# A minibinder against a conserved domain protein from Cyanophyceae

The target is a conserved domain protein from Cyanophyceae, or possibly one domain of it.

Target sequence: MNPLPPPAYPYQFRALGLIKGSLKSIPQTYAQATLVAADGVEYPATPGRAELLRPFTYCIESGHTYWYYVQPQPRSGGTLGLSVIRILALPEEEQDPDLDEPFLPAPEDVEEGFNIRGIVEPHDGFIWVTVRRKPQGNKQFPPLQLRLEGFLPGAVAGEFWDLLAEREGHKLLLVDGSRLLTAVA

Starting minibinder: SEEEEEEAEELREEMQELAPELKERLGEELGERALALFEKYFKDDPEPALKFMKALANGEITKDQIEQMLAGSGEDEDDPDSNFEPEEELQ

This is the structural model for those sequences.
Amino acid sequence: MNPLPPPAYPYQFRALGLIKGSLKSIPQTYAQATLVAADGVEYPATPGRAELLRPFTYCIESGHTYWYYVQPQPRSGGTLGLSVIRILALPEEEQDPDLDEPFLPAPEDVEEGFNIRGIVEPHDGFIWVTVRRKPQGNKQFPPLQLRLEGFLPGAVAGEFWDLLAEREGHKLLLVDGSRLLTAVA
Amino acid sequence: SEEEEEEAEELREEMQELAPELKERLGEELGERALALFEKYFKDDPEPALKFMKALANGEITKDQIEQMLAGSGEDEDDPDSNFEPEEELQ
């Protein structure tokens, strides 16, 4: 039940999801899209990599359903934003030669899901997860702060966990978790 | 066609009008890098570039998001964790 690739390092930070849907333009804005998921829930979505700028536009114009690798990026007001980092093609969409980056074929037994790896802070009914971002040159990026609904038995603040979650509306529901590091000073 | 060239020129003029606004919002360095990004990826198709420029100028795409796009450009983009820290630096 791990539809996402394994990380390259044992304790790699991660905020990664796989979601099926279609992109539509937002009527009163430019370049930002709405990802309409299979259950009809809508998420603000943006391209997460420069190489996806043109494929993103193509997906909006086609209106077809694709699988998207996304990084969850919470927004104010409780909205779950999605940064699209990869697009998996359905076979009928492989014939567009103008795309700068070819779509990858969709695997057969793909299921939606999120994999969050980071430092946990348990609370009553939910967990904050801090996902550190890599600095680039002299620029620092603040960590992502993700809220997962549920309980993580035995978790202690400061531990590093590998968590599986499912989306429900704009919430991420904890499904499973594995402690990878205890909190050490 | 001449009509298509005129439309493209009008779009380029609109992009030029937005460039100072982008630089004001992002600062000179990041603004110039963002403009170079749009030129690189949309050089033959100015309409999508203009849409992204407007979204960036209006705050619909945040400064953090464009910085992340630029940080990942030209690197191995097959790593879905490339913008997240490896644990080796945990203390």

All structures and effects described here are computed, not measured by experiment.

## The binder's helices

Round 1 evaluates A to G at position 55, in the binder's third helix. This binder is predicted to bind more strongly than the starting design. The alanine methyl rests on target A31, whereas glycine only grazes target Y30 and A31. Binder M69 gains contact with target G48, while binder L37 leaves target L53. Removing the methyl may let the helix settle differently, though the contacts offer no clear cause. The variant becomes the working design.

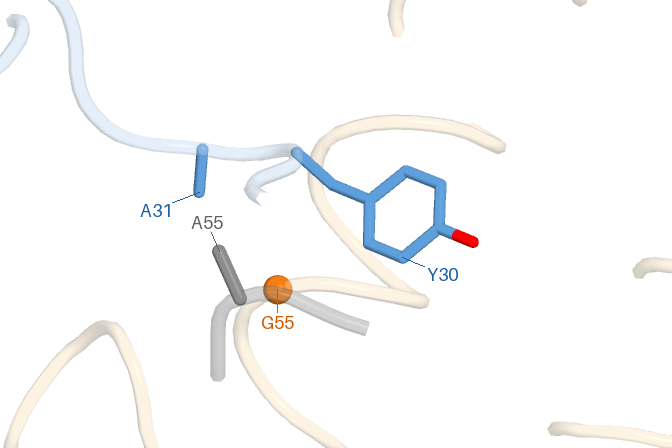
A to G at position 55 near target Y30 and A31, with the old side chain gray, the new one orange and target residues blue. Each close-up shows one of several predicted models, with close polar atoms joined by dashes; some don't hold up in repeat predictions, and the text doesn't count them.

As a variant of the working design, L to Q at position 30 is predicted in round 2 to be an equally effective binder. Neither side chain at this helix 2 site touches the target steadily, which probably explains the tolerance. The substitution is not kept.

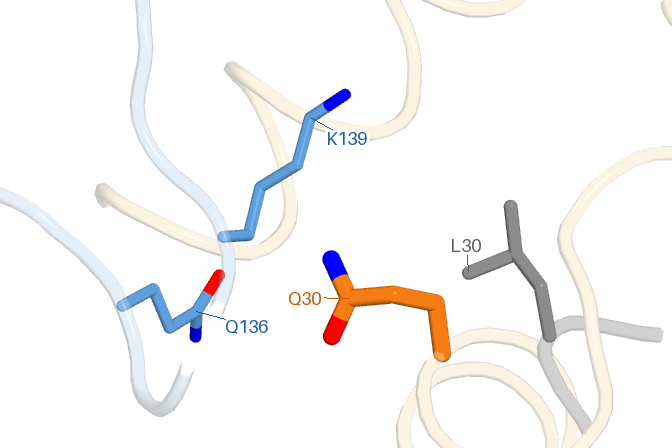
L to Q at position 30, with target Q136 and K139.

Round 3 combines D to S at position 45, Q to D at position 65 and Q to E at position 68. With these, the complex is expected to be less stable. Loop position 45 loses a faint contact with target R54, and position 65, in helix 4, loses faint ones with target T46, Q73 and R75. Binder Q68 hydrogen-bonds to target Q71, Q73 and R133. Glutamate keeps the Q73 bond and forms a salt bridge with R133, but lets go of Q71. An amide can both donate and accept hydrogen bonds, which may suit this site better than a carboxylate. All three are dropped.

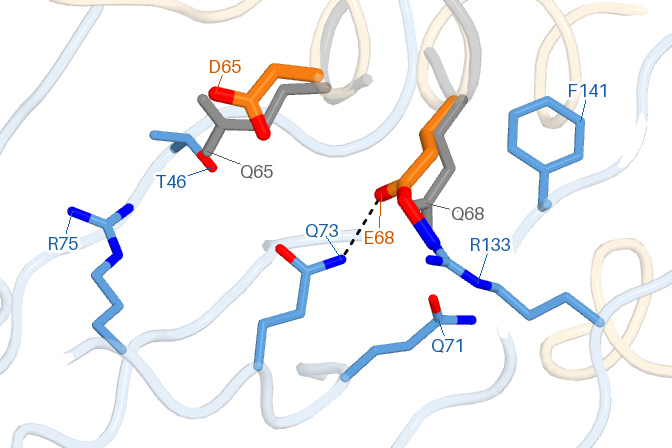
Q to E at position 68 and Q to D at position 65, with target Q71, Q73, R75 and R133.

Relative to the working design, N to M at position 58 in round 4 seems to leave predicted complex formation unaffected. This helix 3 residue merely trades a glancing contact with target Y30 for one with target Q28, so methionine apparently finds little to bury itself against. Asparagine stays.

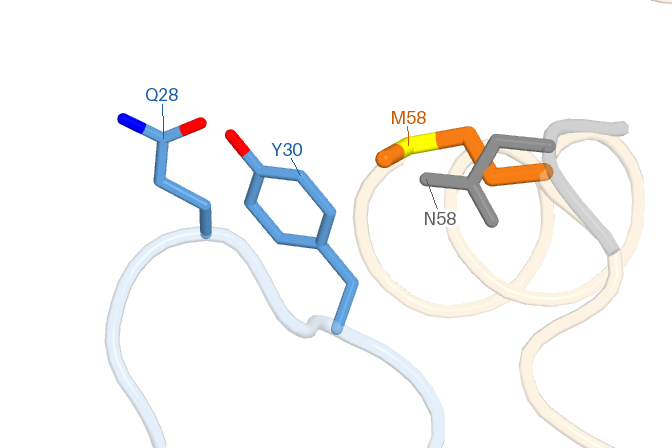
N to M at position 58, with target Q28 and Y30.

## Helix 3, the acidic loop and the tail

Round 5 brings K to I at position 51, E to Y at position 75 and D to H at position 81. The model indicates greatly impaired binding. Isoleucine in helix 3 lies more firmly on target Y30 than lysine does, while tyrosine loses the glutamate's slight touch on target Q136. Binder D81 packs against target Q12 and R14 and pairs with the arginine's charge, but histidine only brushes target P5 and L16. Nearby backbone hydrogen bonds to target R49 and Q71 also vanish. The lost salt bridge is a plausible cause, though it is not tested alone. The set is discarded.

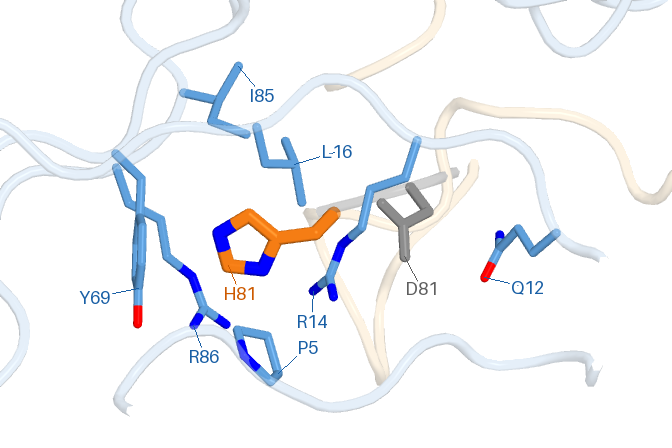
D to H at position 81, with target P5, Q12, R14 and L16.

Round 6 evaluates K to S at position 54 with L to E at position 90. This binder is predicted to bind about as strongly as the working design. Serine gives up the lysine's packing on target Y30, and glutamate near the end of the tail abandons target L181. Binder L56 meanwhile reaches target A31. Both lost contacts appear dispensable, and the working design is unchanged.

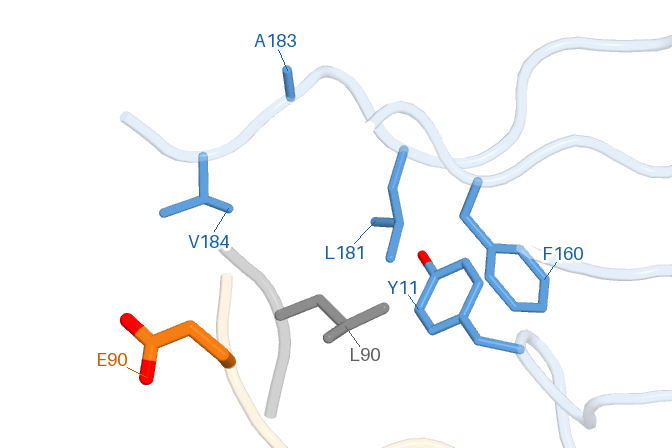
L to E at position 90, with target F160 and L181.

In round 7, the variant with P to L at position 80 is computed to bind the target equally well. Proline in this loop sits on target P5 and L16, with a backbone hydrogen bond to target Q71. Leucine loses the bond but extends its packing to target Y69, I85 and R86. The gain and loss may cancel, and proline is retained.

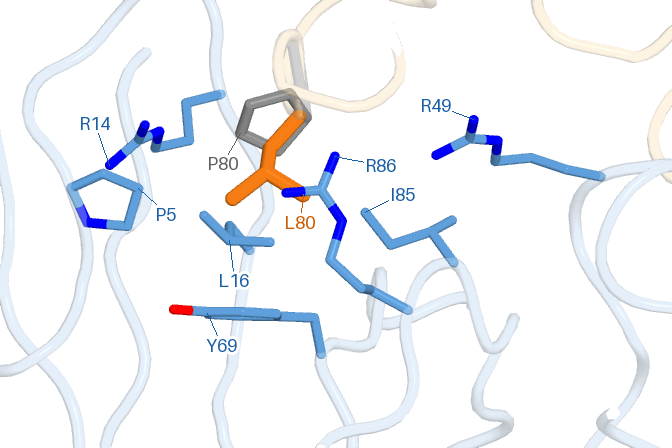
P to L at position 80, with target P5, L16, Y69, I85 and R86.

If the binder acquires D to T at position 79, as in round 8, the complex is expected to be as stable as before. The loop backbone at binder positions 77 and 79 releases target R49, and threonine only skims target R86. Elsewhere, binder K51 gains a backbone bond with target Y30 and binder S73 bonds to target E51. The loop's attachment to R49 thus seems replaceable. The substitution is not adopted.

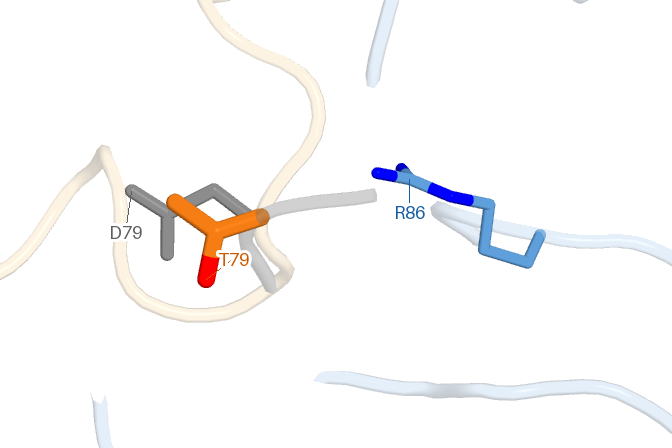
D to T at position 79, with target R86.

Round 9 joins F to Y at position 38, G to D at position 55 and E to T at position 85, which together seem to disfavor the modelled complex. Binder F38, in helix 2, packs on target L53, while the more polar tyrosine makes no lasting contact. Aspartate hydrogen-bonds to the backbone of target Y30 and A31, yet puts a charge where even a methyl group is disfavored. Threonine preserves the tail's backbone bonds with target Q12, F13 and R132 and adds one to the backbone of R133. The new bonds evidently do not cover the costs, and none of the three is kept.

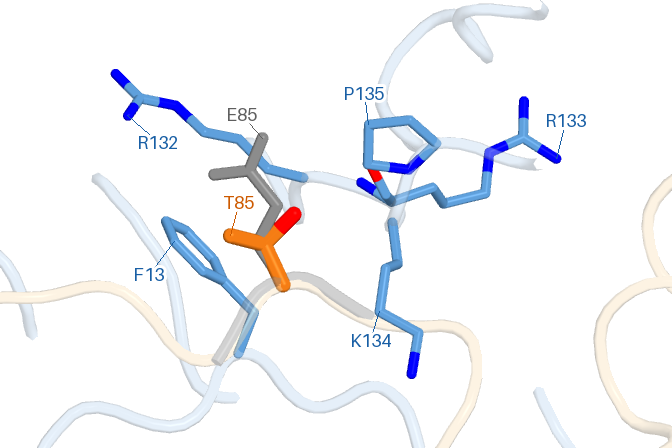
E to T at position 85, with target F13, R132 and R133.

For round 10, with K to L at position 51, F to Y at position 84 and E to D at position 85, the prediction is impaired binding. Leucine gains packing and a backbone bond with target Y30, but the tail shifts. Binder F84 occupies a pocket formed by target F13, R14, A15, Q71, V131, R133 and L144. Tyrosine lies instead against target F13, R132, K134 and P135, and position 85 loses its backbone pairing. The pocket may have no room for a hydroxyl, although the accompanying substitutions could contribute. The working design stands.

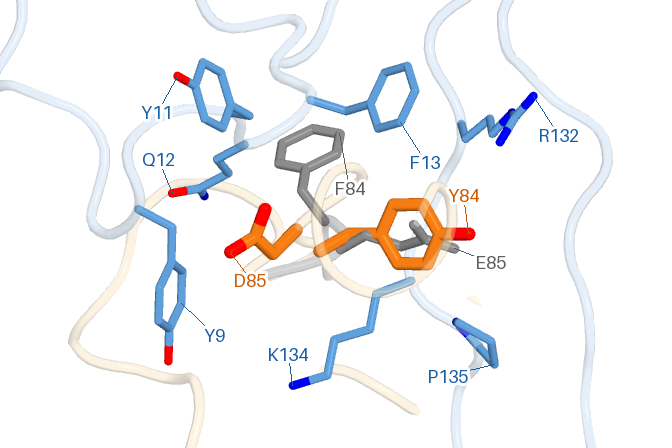
F to Y at position 84 and E to D at position 85, with the old binder laid onto the new pose, near target F13, R132, K134 and P135.

Round 11 evaluates S to G at position 82 with P to S at position 86. This binder is predicted to bind more strongly than the working design. Both tail positions keep their contacts: a backbone bond to target K134 at 82, and packing on target Y9 at 86. Elsewhere, binder L90 reaches target F13, binder I61 meets target Q32, and binder K51 pairs its backbone with target Y30. A more flexible tail may fit more comfortably, but the credit cannot be divided. Both substitutions are carried forward.

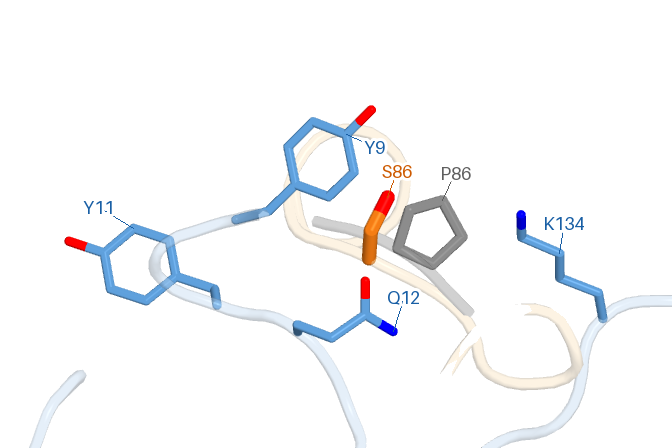
P to S at position 86, with target Y9, Y11 and Q12.

## Helix 2 and the approach to helix 4

The round 12 variant, with A to M at position 34, Y to E at position 41 and I to M at position 61, is predicted to be a much stronger binder. Position 34 has no steady target contact before or after. Binder Y41 lies across target A50, E51 and R54, while glutamate touches only R54, whose charge it complements. At loop position 61, isoleucine contacts target Q32 and T46, and the longer, unbranched methionine spans target A31, T46 and P47. Binder L56 and E60 also engage target A31, and binder L37 regains target L53. Closer seating of this region may explain the gain, though no substitution is isolated. All three enter the working design.

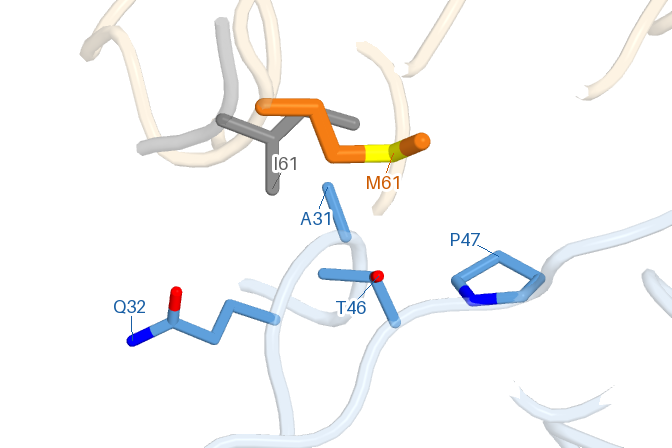
I to M at position 61, with target A31, Q32, T46 and P47.

With M to Q at position 61 and D to W at position 64, the complex in round 13 is expected to be less stable. Glutamine hydrogen-bonds to the backbone of target A31 but leaves target P47, and neighboring binder E60 loses its bonds to the backbone of target A31 and Q32. Tryptophan covers target R133, F141 and P142 at the price of the aspartate's salt bridge to R133. Added bulk seems a poor exchange for these interactions, and the pair is set aside.

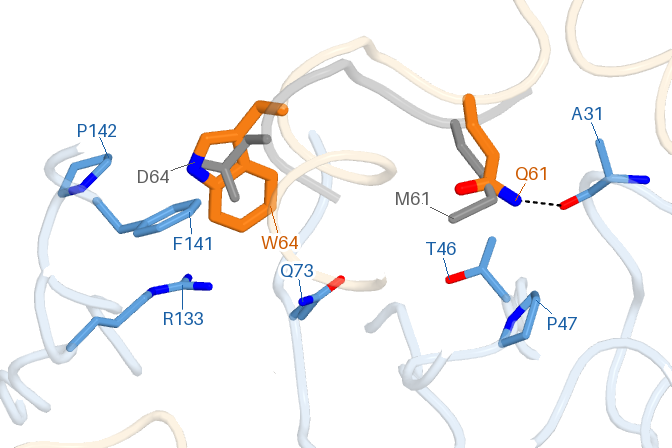
M to Q at position 61 and D to W at position 64, with target A31, P47, R133 and F141.

## The tail and its helical partners

In round 14, L to M at position 90 appears to have no effect on predicted complex formation. Leucine packs on target F13, F160 and L181, whereas methionine hardly reaches F13. As in round 6, this nonpolar patch seems to contribute little. Leucine remains.

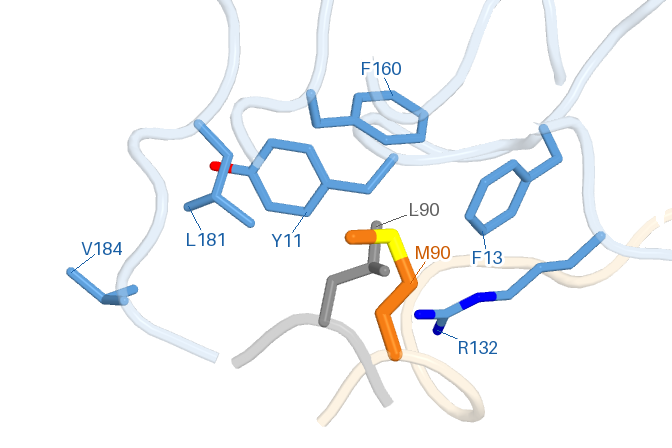
L to M at position 90, with target F13, F160 and L181.

Round 15 pairs G to A at position 55 with F to A at position 84. The computed result is severely impaired binding. A84 keeps the backbone bond to target Q12 and touches target F13, but vacates the rest of the pocket. A55 again rests on target A31, and binder K51 loses its bonds to the backbone of target P27 and Y30. The missing ring is probably the main cost, although reversing round 1 may add to it. Neither is kept.

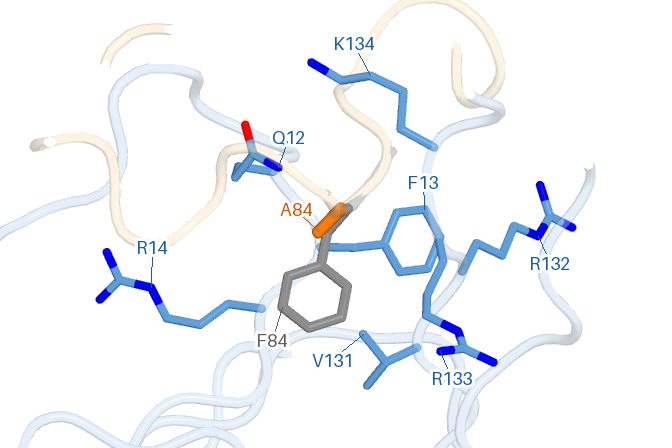
F to A at position 84, with target F13, R14, V131 and R133.

Round 16 evaluates E to I at position 41, E to Y at position 67 and E to L at position 85. This binder is predicted to bind more weakly than the working design. Position 41 swaps packing on target R54 for a backbone bond to it. Tyrosine in helix 4 still lies on target K139 and F141 and gains a backbone bond to target Q136, but forfeits the salt bridge to K139. Leucine keeps the contacts of E85 with target Q12, F13 and R132 through K134. Each substitution removes an acid beside a basic target residue, which suggests an electrostatic cost. The glutamates stay.

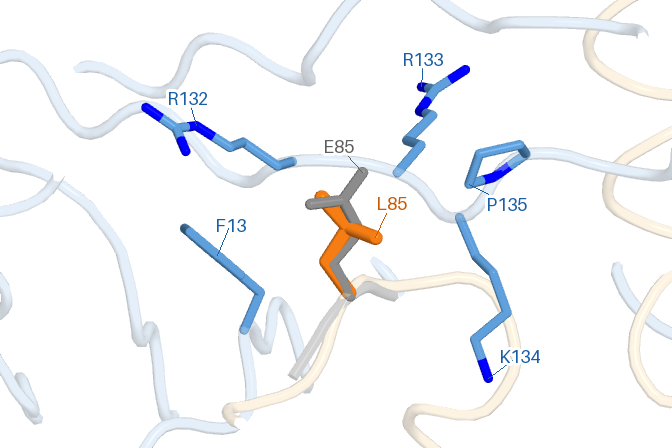
E to L at position 85, with target F13, R132, R133 and K134.

Carrying D to R at position 64 and E to D at position 85, the round 17 variant is predicted to be a far weaker binder. Arginine packs on target F141 and P142, but replaces the salt bridge to target R133 with a like charge. The shorter aspartate at 85 keeps the backbone pairing yet no longer packs on target R133 and K134. Charge reversal is a likely, though unproven, cause. Both are discarded.

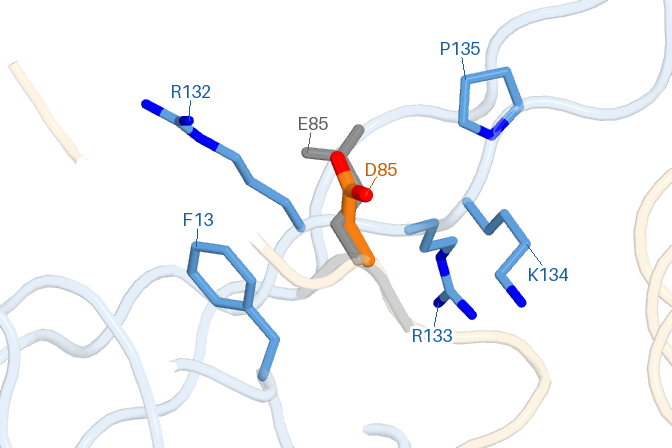
E to D at position 85, with target F13, R132, R133 and K134.

## The interface as a whole

The best design is that of round 12, carrying M34, E41, G55, M61, G82 and S86. It is predicted to bind far better than the starting design, with a confidently modelled interface.

Final sequence: SEEEEEEAEELREEMQELAPELKERLGEELGERMLALFEKEFKDDPEPALKFMKGLANGEMTKDQIEQMLAGSGEDEDDPDGNFESEEELQ

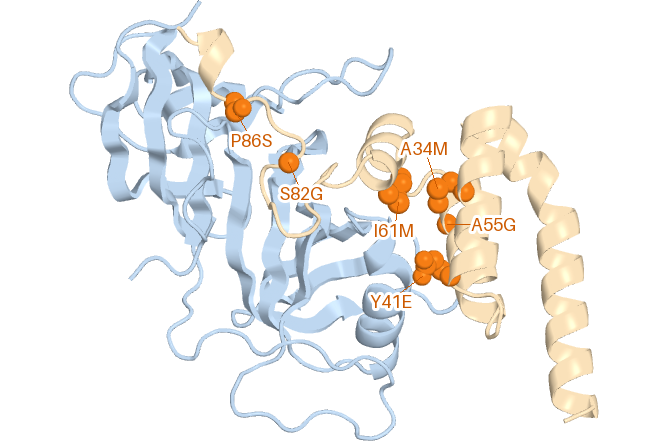
The final complex, with the target pale blue, the binder pale orange and the side chains that differ from the start as orange spheres.

The predictions favor a tail that places phenylalanine at binder position 84 in the pocket around target F13, V131 and L144, with the backbone at 83, 85 and 87 paired to the target's. Small, flexible residues suit 82 and 86. Acids are favored at binder positions 64, 67 and 81, opposite target R133, K139 and R14, and glutamate at 41 and 85, although each preference rests on combined substitutions.

In and between the helices, the models favor nonpolar side chains at binder positions 37, 38, 42 and 52 around target L53, glycine at 55 beside target A31, methionine at 61 against target P47, and glutamine at 68. Binder positions 30, 54, 58, 79, 80 and 90 tolerate the replacements tried. The predictions argue against shrinking or hydroxylating the ring at 84, crowding position 55, and trading salt bridges for bulk or positive charge.